Fitting a nanobody to a DUF7426 family protein

How does a binder hold a surface that mixes greasy helical side chains with polar loops? It has to cover the hydrocarbon while giving any buried polar groups a hydrogen-bond partner. That is the problem facing a nanobody against the DUF7426 family protein of Brachybacterium massiliense. Every structure and outcome here is a prediction, and none rests on a binding measurement.

Target sequence: MKDLSAFAADTLDINLGRGRKVSIDPPSAADGAKLAALVTLGAAVATNDVNDGVNAIAQNLLKDLDTEGLHRLAVGDAYDTMLEQGWPGKDVETVCTYATYYWTFGEDTADQILESREKGPRGKLRRRGRN

Starting nanobody: QVQLQESGGGLVQAGGSLRLSCTVSGRLTSISAIGWFRQAAGKGREFVAAMSWSDGTTYHTDSVKGRFTISKDSAKNTMYLQMNSLKPEDTAVYYCAHLYVLFGELLEQVVANWGQGTQVTVSS

Backbone model:
Amino acid sequence: MKDLSAFAADTLDINLGRGRKVSIDPPSAADGAKLAALVTLGAAVATNDVNDGVNAIAQNLLKDLDTEGLHRLAVGDAYDTMLEQGWPGKDVETVCTYATYYWTFGEDTADQILESREKGPRGKLRRRGRN
Amino acid sequence: QVQLQESGGGLVQAGGSLRLSCTVSGRLTSISAIGWFRQAAGKGREFVAAMSWSDGTTYHTDSVKGRFTISKDSAKNTMYLQMNSLKPEDTAVYYCAHLYVLFGELLEQVVANWGQGTQVTVSS
Repeated sequence: MKDLSAFAADTLDINLGRGRKVSIDPPSAADGAKLAALVTLGAAVATNDVNDGVNAIAQNLLKDLDTEGLHRLAVGDAYDTMLEQGWPGKDVETVCTYATYYWTFGEDTADQILESREKGPRGKLRRRGRN
Repeated sequence: QVQLQESGGGLVQAGGSLRLSCTVSGRLTSISAIGWFRQAAGKGREFVAAMSWSDGTTYHTDSVKGRFTISKDSAKNTMYLQMNSLKPEDTAVYYCAHLYVLFGELLEQVVANWGQGTQVTVSS
């Protein structure tokens, strides 16, 4: 029997400070595929390269998702910890974004995505307003 | 599939105002947004403004900020685009669109469905 235990996936442990800590389990293969599709969609959006095919794939992925479903896709049962502890919505979104890129590409890419999101150009992305 | 029906387009003099309406039918989710794009003759469609359907967060392109306001009447499932201080450069076909918000960000290139468009013409 081949032993591959040293290569098994570990949890992603996140600390936002102020007592906000979570451990995120590796996604299932099915959820990992959906996360990869989300990242592919994000890349197409970032390069302004969303064609009809990409849009059709996005519709099938997104059409029945709500906020809870999207968060659980990204962080699994860690979402329950965030809700129970009353995390601010921004912190939930930060962790979900990071986890999505982490499981797809690993730590270095996920770090870079968060850093560029705070400072980098976003092309023709939306801007927030108040009404 | 979400259905989108626009109204309110027309001809208006520069400096004037116009309000577009988009009535939404079908099932929206908490990650849905409804927004407006416009397409001037010979140009591509460009994002104008959108609102998250669940929490009312609004998004505007820079060129319309301060002049255009997006709002919602939840009882009528209707989104409004109030356009003030109109300029000839605002002349375009305006489209209502079903969009998504993921992790706090609007995906303006991912459009689930479009309305049929309404012409706005701003004369000098």

Residues are numbered sequentially along each chain, not by an antibody scheme. Each mutant is made from the incumbent, the best design so far, and the mutations fall in the nanobody's binding loops CDR1 and CDR3.

What does Ile31→Thr/Gln109→Asn do? In CDR1, Ile31 rests against target Leu65 and Asp66. In CDR3, Gln109 hydrogen-bonds to the backbone of target Val45 and touches Val45 and Val50. The mutant is a far poorer predicted binder, with no reliable placement on the target. This pair alone cannot show which mutation is responsible.

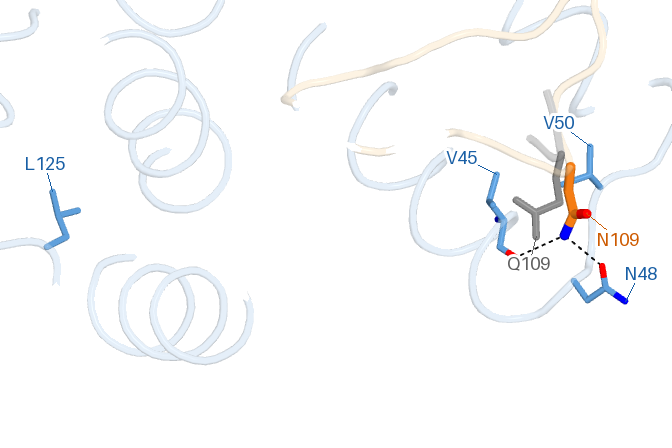
Gln109→Asn near target Val45, Asn48 and Val50, with the old side chain gray, the new one orange and target residues blue. These views use one predicted model apiece and draw its polar contacts as dashes; the text follows the consensus of the predictions, so the two can differ.

What about Ile31→Thr alone, beside target Leu65 and Asp66? Again the result is a far poorer predicted binder whose position is uncertain. Threonine keeps the branched shape but is smaller and polar, so it probably gives up useful nonpolar contact.

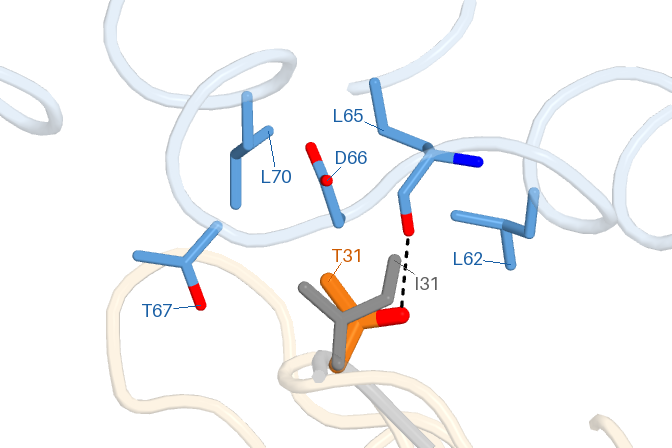
Ile31→Thr near target Leu62, Leu65, Asp66 and Leu70.

How does Glu108→Pro/Gln109→Asn fare in CDR3? Glu108 only grazes target Lys124, while Gln109 meets target Val45 and Val50. Predicted binding is about unchanged, and the starting design remains the incumbent. In a shifted pose, Asn109 keeps the bond to the Val45 backbone and adds one to target Asn48. Pro108 brushes Val45, and binder Leu107 settles against it. The shorter amide seems tolerable in this company.

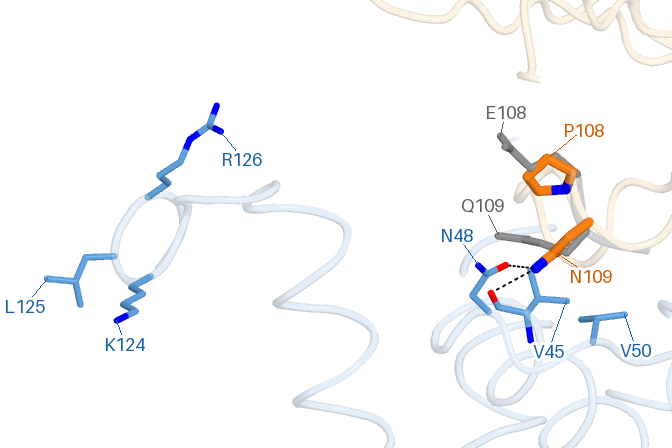
Glu108→Pro/Gln109→Asn near target Val45, Asn48, Val50 and Lys124.

What follows from Leu102→Gly/Phe103→Asn in CDR3? Leu102 touches target Leu62 and Leu70. Phe103 lies against target Leu70, His71, Cys96 and Thr97, and its backbone bonds to target Arg117. This is a much poorer predicted binder that cannot be placed with confidence. Removing so much hydrophobic surface is the likely cause, though glycine may also loosen the loop.

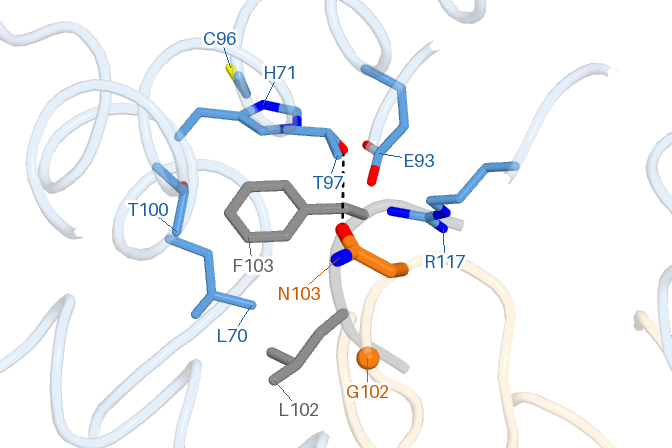
Leu102→Gly/Phe103→Asn near target Leu70, His71, Cys96 and Thr97.

And Ser30→Arg/Phe103→Arg? Ser30 in CDR1 hydrogen-bonds to the backbone and side chain of target Thr67, and Phe103 covers the patch around target Leu70. A far poorer predicted binder results, with no dependable pose. Long, charged arginine may suit neither a close polar contact nor a greasy patch, but the effects are not separated.

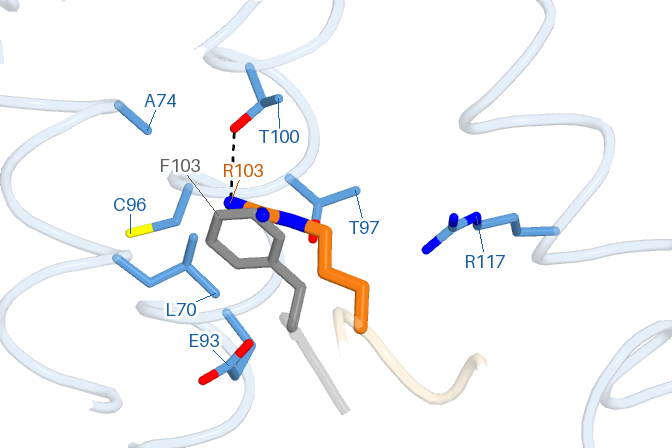
Phe103→Arg near target Leu70, Cys96, Thr97 and Arg117.

What happens with Tyr100→His in CDR3? The tyrosine hydrogen-bonds to target Gln59 and leans on target Leu62. The mutant is a better predicted binder and becomes the incumbent. His100 keeps the Leu62 contact without the Gln59 bond. As the pose shifts, binder Thr29 reaches target Asp64, and binder Leu102 and Phe103 reach target Leu38. Meanwhile Leu102 leaves target Leu62, binder Val110 leaves target Leu41, and binder Gln109 loses its bond to target Val45. The smaller ring may let the loops sit better overall.

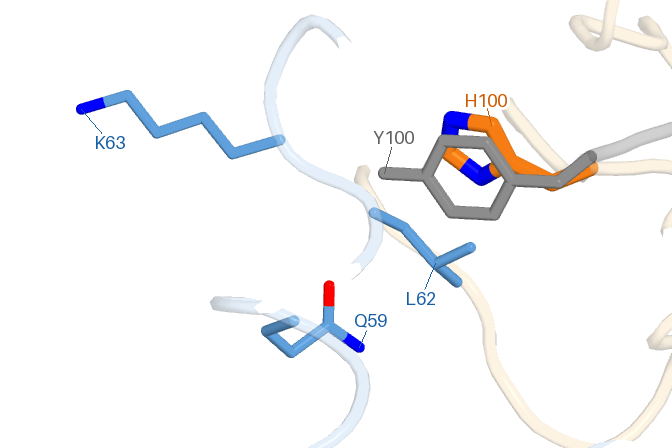
Tyr100→His near target Gln59, Leu62 and Lys63.

Where does Ile31→Arg/Leu107→Gly lead? Ile31 still meets target Leu65 and Asp66, and Leu107 in CDR3 now touches target Leu41, Val45 and Leu62. It gives a much poorer predicted binder with no trustworthy placement. Each mutation removes a nonpolar side chain from the interface, and either could explain the loss.

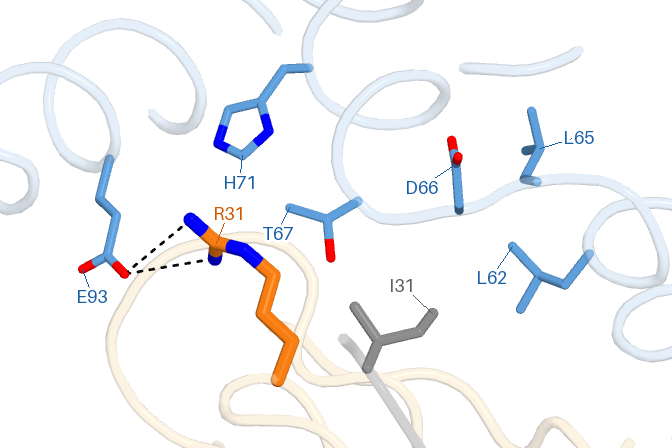
Ile31→Arg near target Leu62, Leu65, Asp66 and Thr67.

How does Ile31→Phe compare, at the same contact with target Leu65 and Asp66? It is a far poorer predicted binder, and its pose is unresolved. Since polar threonine and bulky phenylalanine each fare badly alone, the position seems to need isoleucine's shape as well as its greasiness.

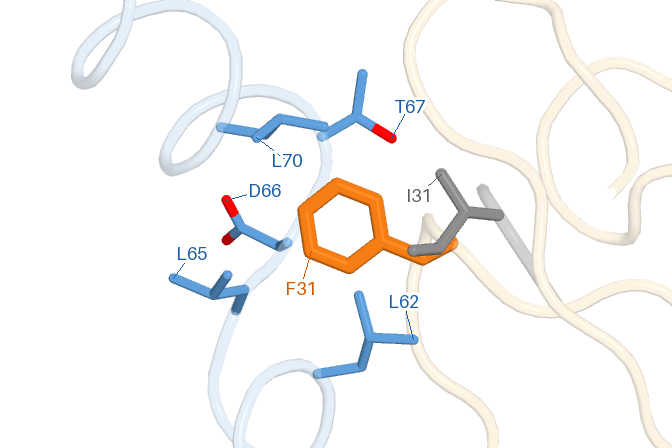
Ile31→Phe near target Leu62, Leu65, Asp66 and Leu70.

What does Thr29→Ile bring to CDR1? Thr29 lies along target Asp64, Leu65 and Asp66 and hydrogen-bonds to the Leu65 backbone. The outcome is a much poorer predicted binder, again without a reliable pose. Isoleucine has no hydroxyl, which suggests that the bond to the target loop matters, though added bulk may contribute.

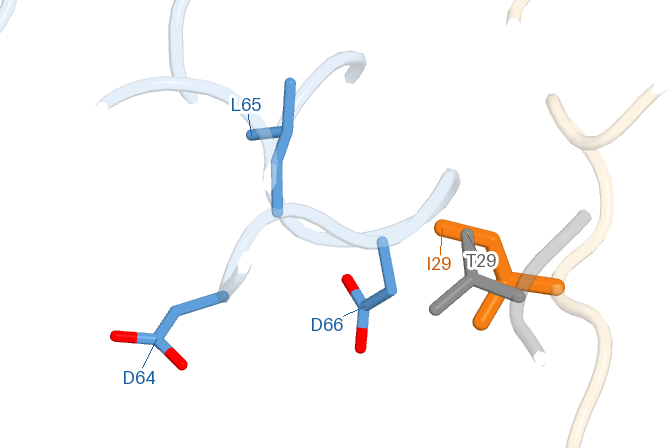
Thr29→Ile near target Asp64, Leu65 and Asp66.

What of Glu105→Gln/Val110→Ile in CDR3? Glu105 has no lasting target partner, and Val110 touches target Ala58. This better predicted binder takes over as incumbent. Gln105 hydrogen-bonds to the backbone of target Gly42, Ile110 spans target Leu41, Val45, Val50 and Ala58, and binder Gln109 regains its bond to Val45. An amide can donate a hydrogen bond where a carboxylate cannot, and isoleucine reaches farther than valine, so either or both may help.

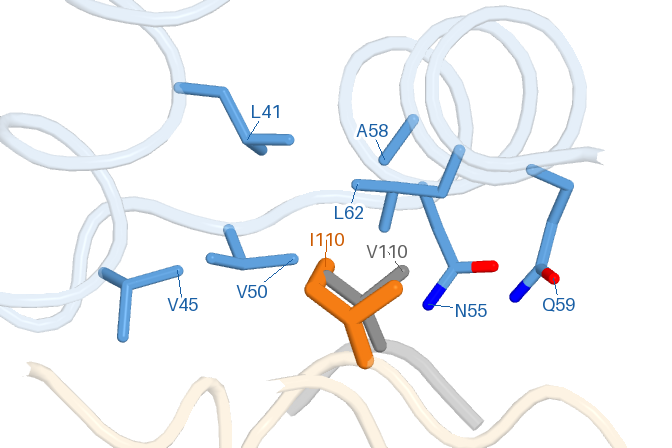
Val110→Ile near target Leu41, Val45, Val50 and Ala58.

What is the effect of Leu107→Phe, where the leucine sits against target Val45 and Leu62? The mutant is a far poorer predicted binder. The ring touches target Leu41, Gly42 and Val45 but not Leu62, and binder Thr29 loses target Asp64. Perhaps the ring fits the space between the helices less well and disturbs the fit farther away.

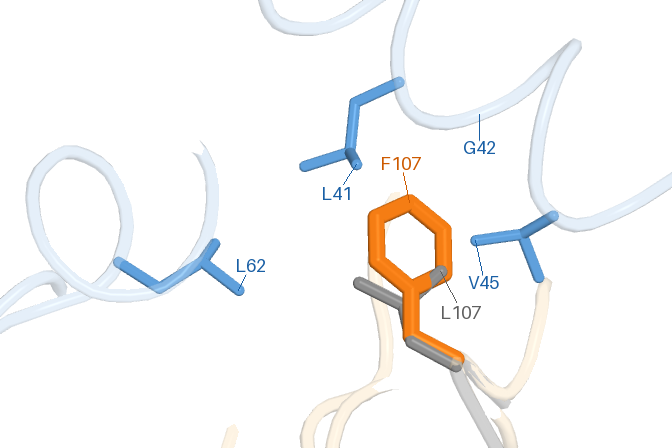
Leu107→Phe near target Leu41, Gly42, Val45 and Leu62.

How does Ser30→Ala/Ile31→Ala turn out? Ser30 bonds to target Thr67, and Ile31 covers target Leu65 and Asp66. It is a much poorer predicted binder with no well-defined placement. Losing the hydroxyl, the branched side chain or both probably undermines CDR1's hold.

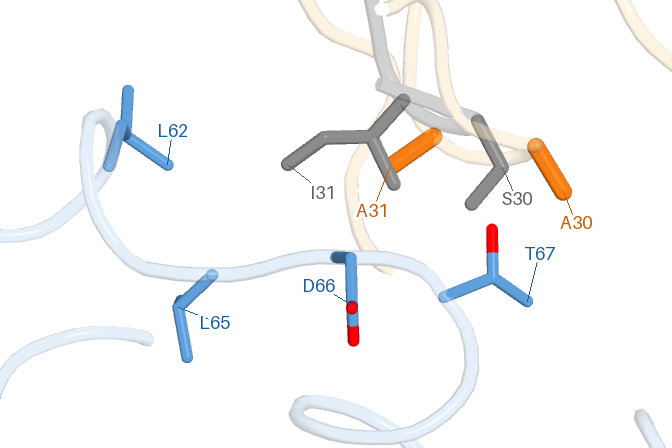
Ser30→Ala/Ile31→Ala near target Leu65, Asp66 and Thr67.

And Gln105→Tyr/Ala112→Thr? Gln105 bonds to the backbone of target Gly42, while Ala112, also in CDR3, just brushes target Gln59. The pair makes a far poorer predicted binder. The pose moves, Tyr105 only grazes target Arg117, and Thr112 hardly meets Gln59. The lost Gly42 bond or the extra bulk at binder position 112 could be responsible.

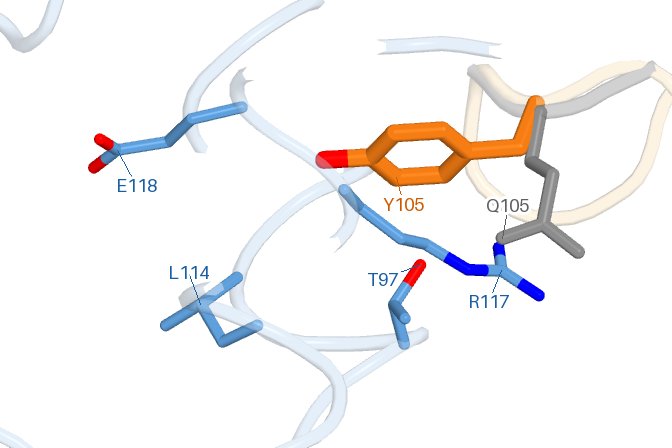
Gln105→Tyr near target Thr97, Leu114, Arg117 and Glu118, with the old binder laid onto the new pose.

What does Ala112→Val do alone, given alanine's faint contact with target Gln59? It too yields a far poorer predicted binder. Valine makes the same faint contact, but the pose shifts, binder Gln105 loses its bond to target Gly42, and binder Leu107 leaves target Leu62. The local contact does not explain this; a branched side chain may alter the shape of CDR3.

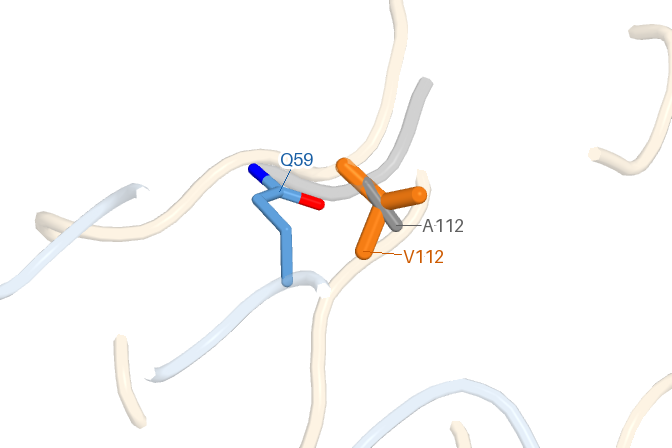
Ala112→Val near target Gln59.

What comes of Thr29→Val/Leu102→Ile? Thr29 lines the target loop from Asp64 to Asp66 and bonds to its backbone, while Leu102 touches target Leu38 and Leu70. Although sizes hardly change, the mutant is a much poorer predicted binder. Val29 retains only the Asp66 contact, and Ile102 trades Leu38 for target Leu62. Binder Phe103 gains target Cys96, and binder Leu107 loses Leu62. The missing hydroxyl would fit the Thr29→Ile result, but the altered branching at 102 may also count.

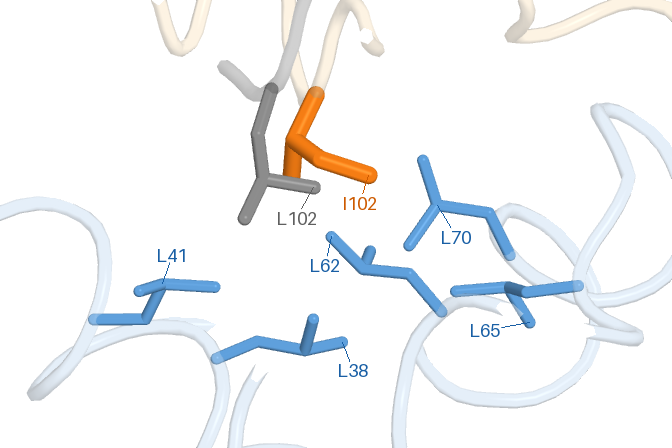
Leu102→Ile near target Leu38, Leu62 and Leu70.

How does Ser30→His fare, where serine bonds to the backbone and side chain of target Thr67? It is a far poorer predicted binder. His30 rests on Thr67 and bonds to it through its own backbone, while binder Thr29 loses target Asp64 and binder Ile31 loses target Asp66. The ring probably crowds CDR1 away from the target loop.

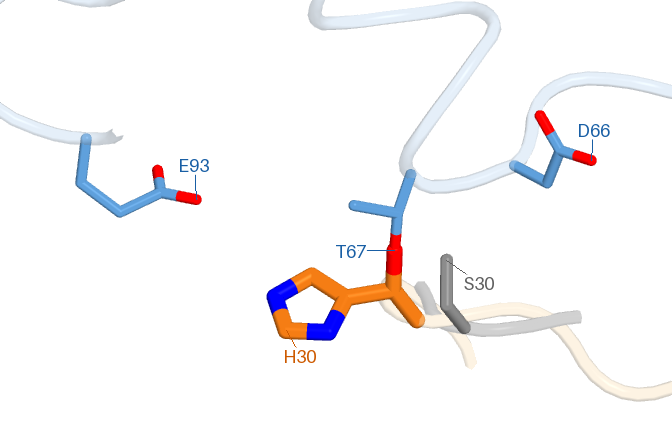
Ser30→His near target Asp66, Thr67 and Glu93.

What about Ser30→Asp/Glu108→Asp? Ser30 makes those bonds to target Thr67, and Glu108 now only skims target Val45. The result is a better predicted binder and the new incumbent. Asp30 keeps serine's hydrogen bonds and also presses against Thr67, while Asp108 remains marginal. The contacts point toward position 30, but neither mutation is tested alone.

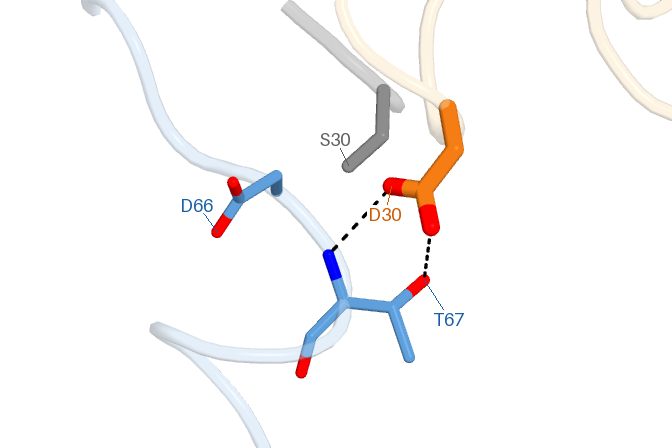
Ser30→Asp near target Asp66 and Thr67.

This last incumbent is the best design overall. It carries Ser30→Asp/Tyr100→His/Glu105→Gln/Glu108→Asp/Val110→Ile and is a far better predicted binder than the start, with a confidently modelled interface.

Final nanobody: QVQLQESGGGLVQAGGSLRLSCTVSGRLTDISAIGWFRQAAGKGREFVAAMSWSDGTTYHTDSVKGRFTISKDSAKNTMYLQMNSLKPEDTAVYYCAHLHVLFGQLLDQIVANWGQGTQVTVSS

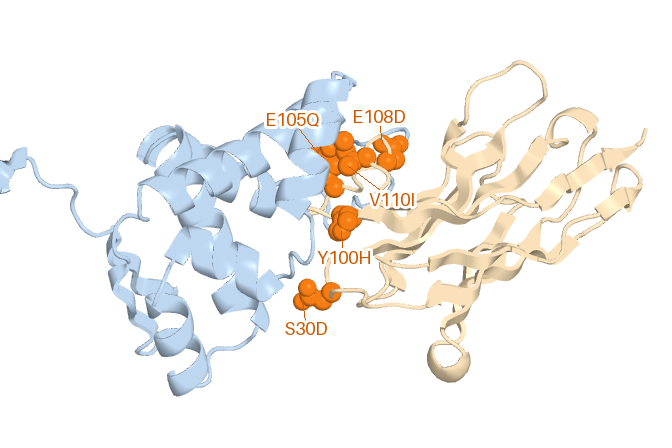
The final complex, with the target pale blue, the binder pale orange and side chains that differ from the start as orange spheres.

In CDR1, the predictions favor a close fit to the target stretch from Asp64 to Thr67. That means threonine's hydroxyl at binder position 29, a short hydrogen-bonding side chain such as aspartate or serine at 30, and isoleucine at 31.

In CDR3, they favor hydrophobic side chains of matching shape against the helices: Leu102 and Phe103 around target Leu38 and Leu70, Leu107 between target Val45 and Leu62, and Ile110 beside target Leu41 and Ala58. Histidine is preferred to tyrosine at binder position 100, and amides at 105 and 109 meet the backbone of target Gly42 and Val45.

The predictions disfavor rings at binder positions 30, 31 and 107, a nonpolar replacement at 29, threonine at 31 and branching at 112, even though that last position scarcely meets the target. Stripping the hydrophobic side chains from 102, 103 or 107, or putting arginine at 30, 31 or 103, also looks costly, although that evidence comes only from paired mutations.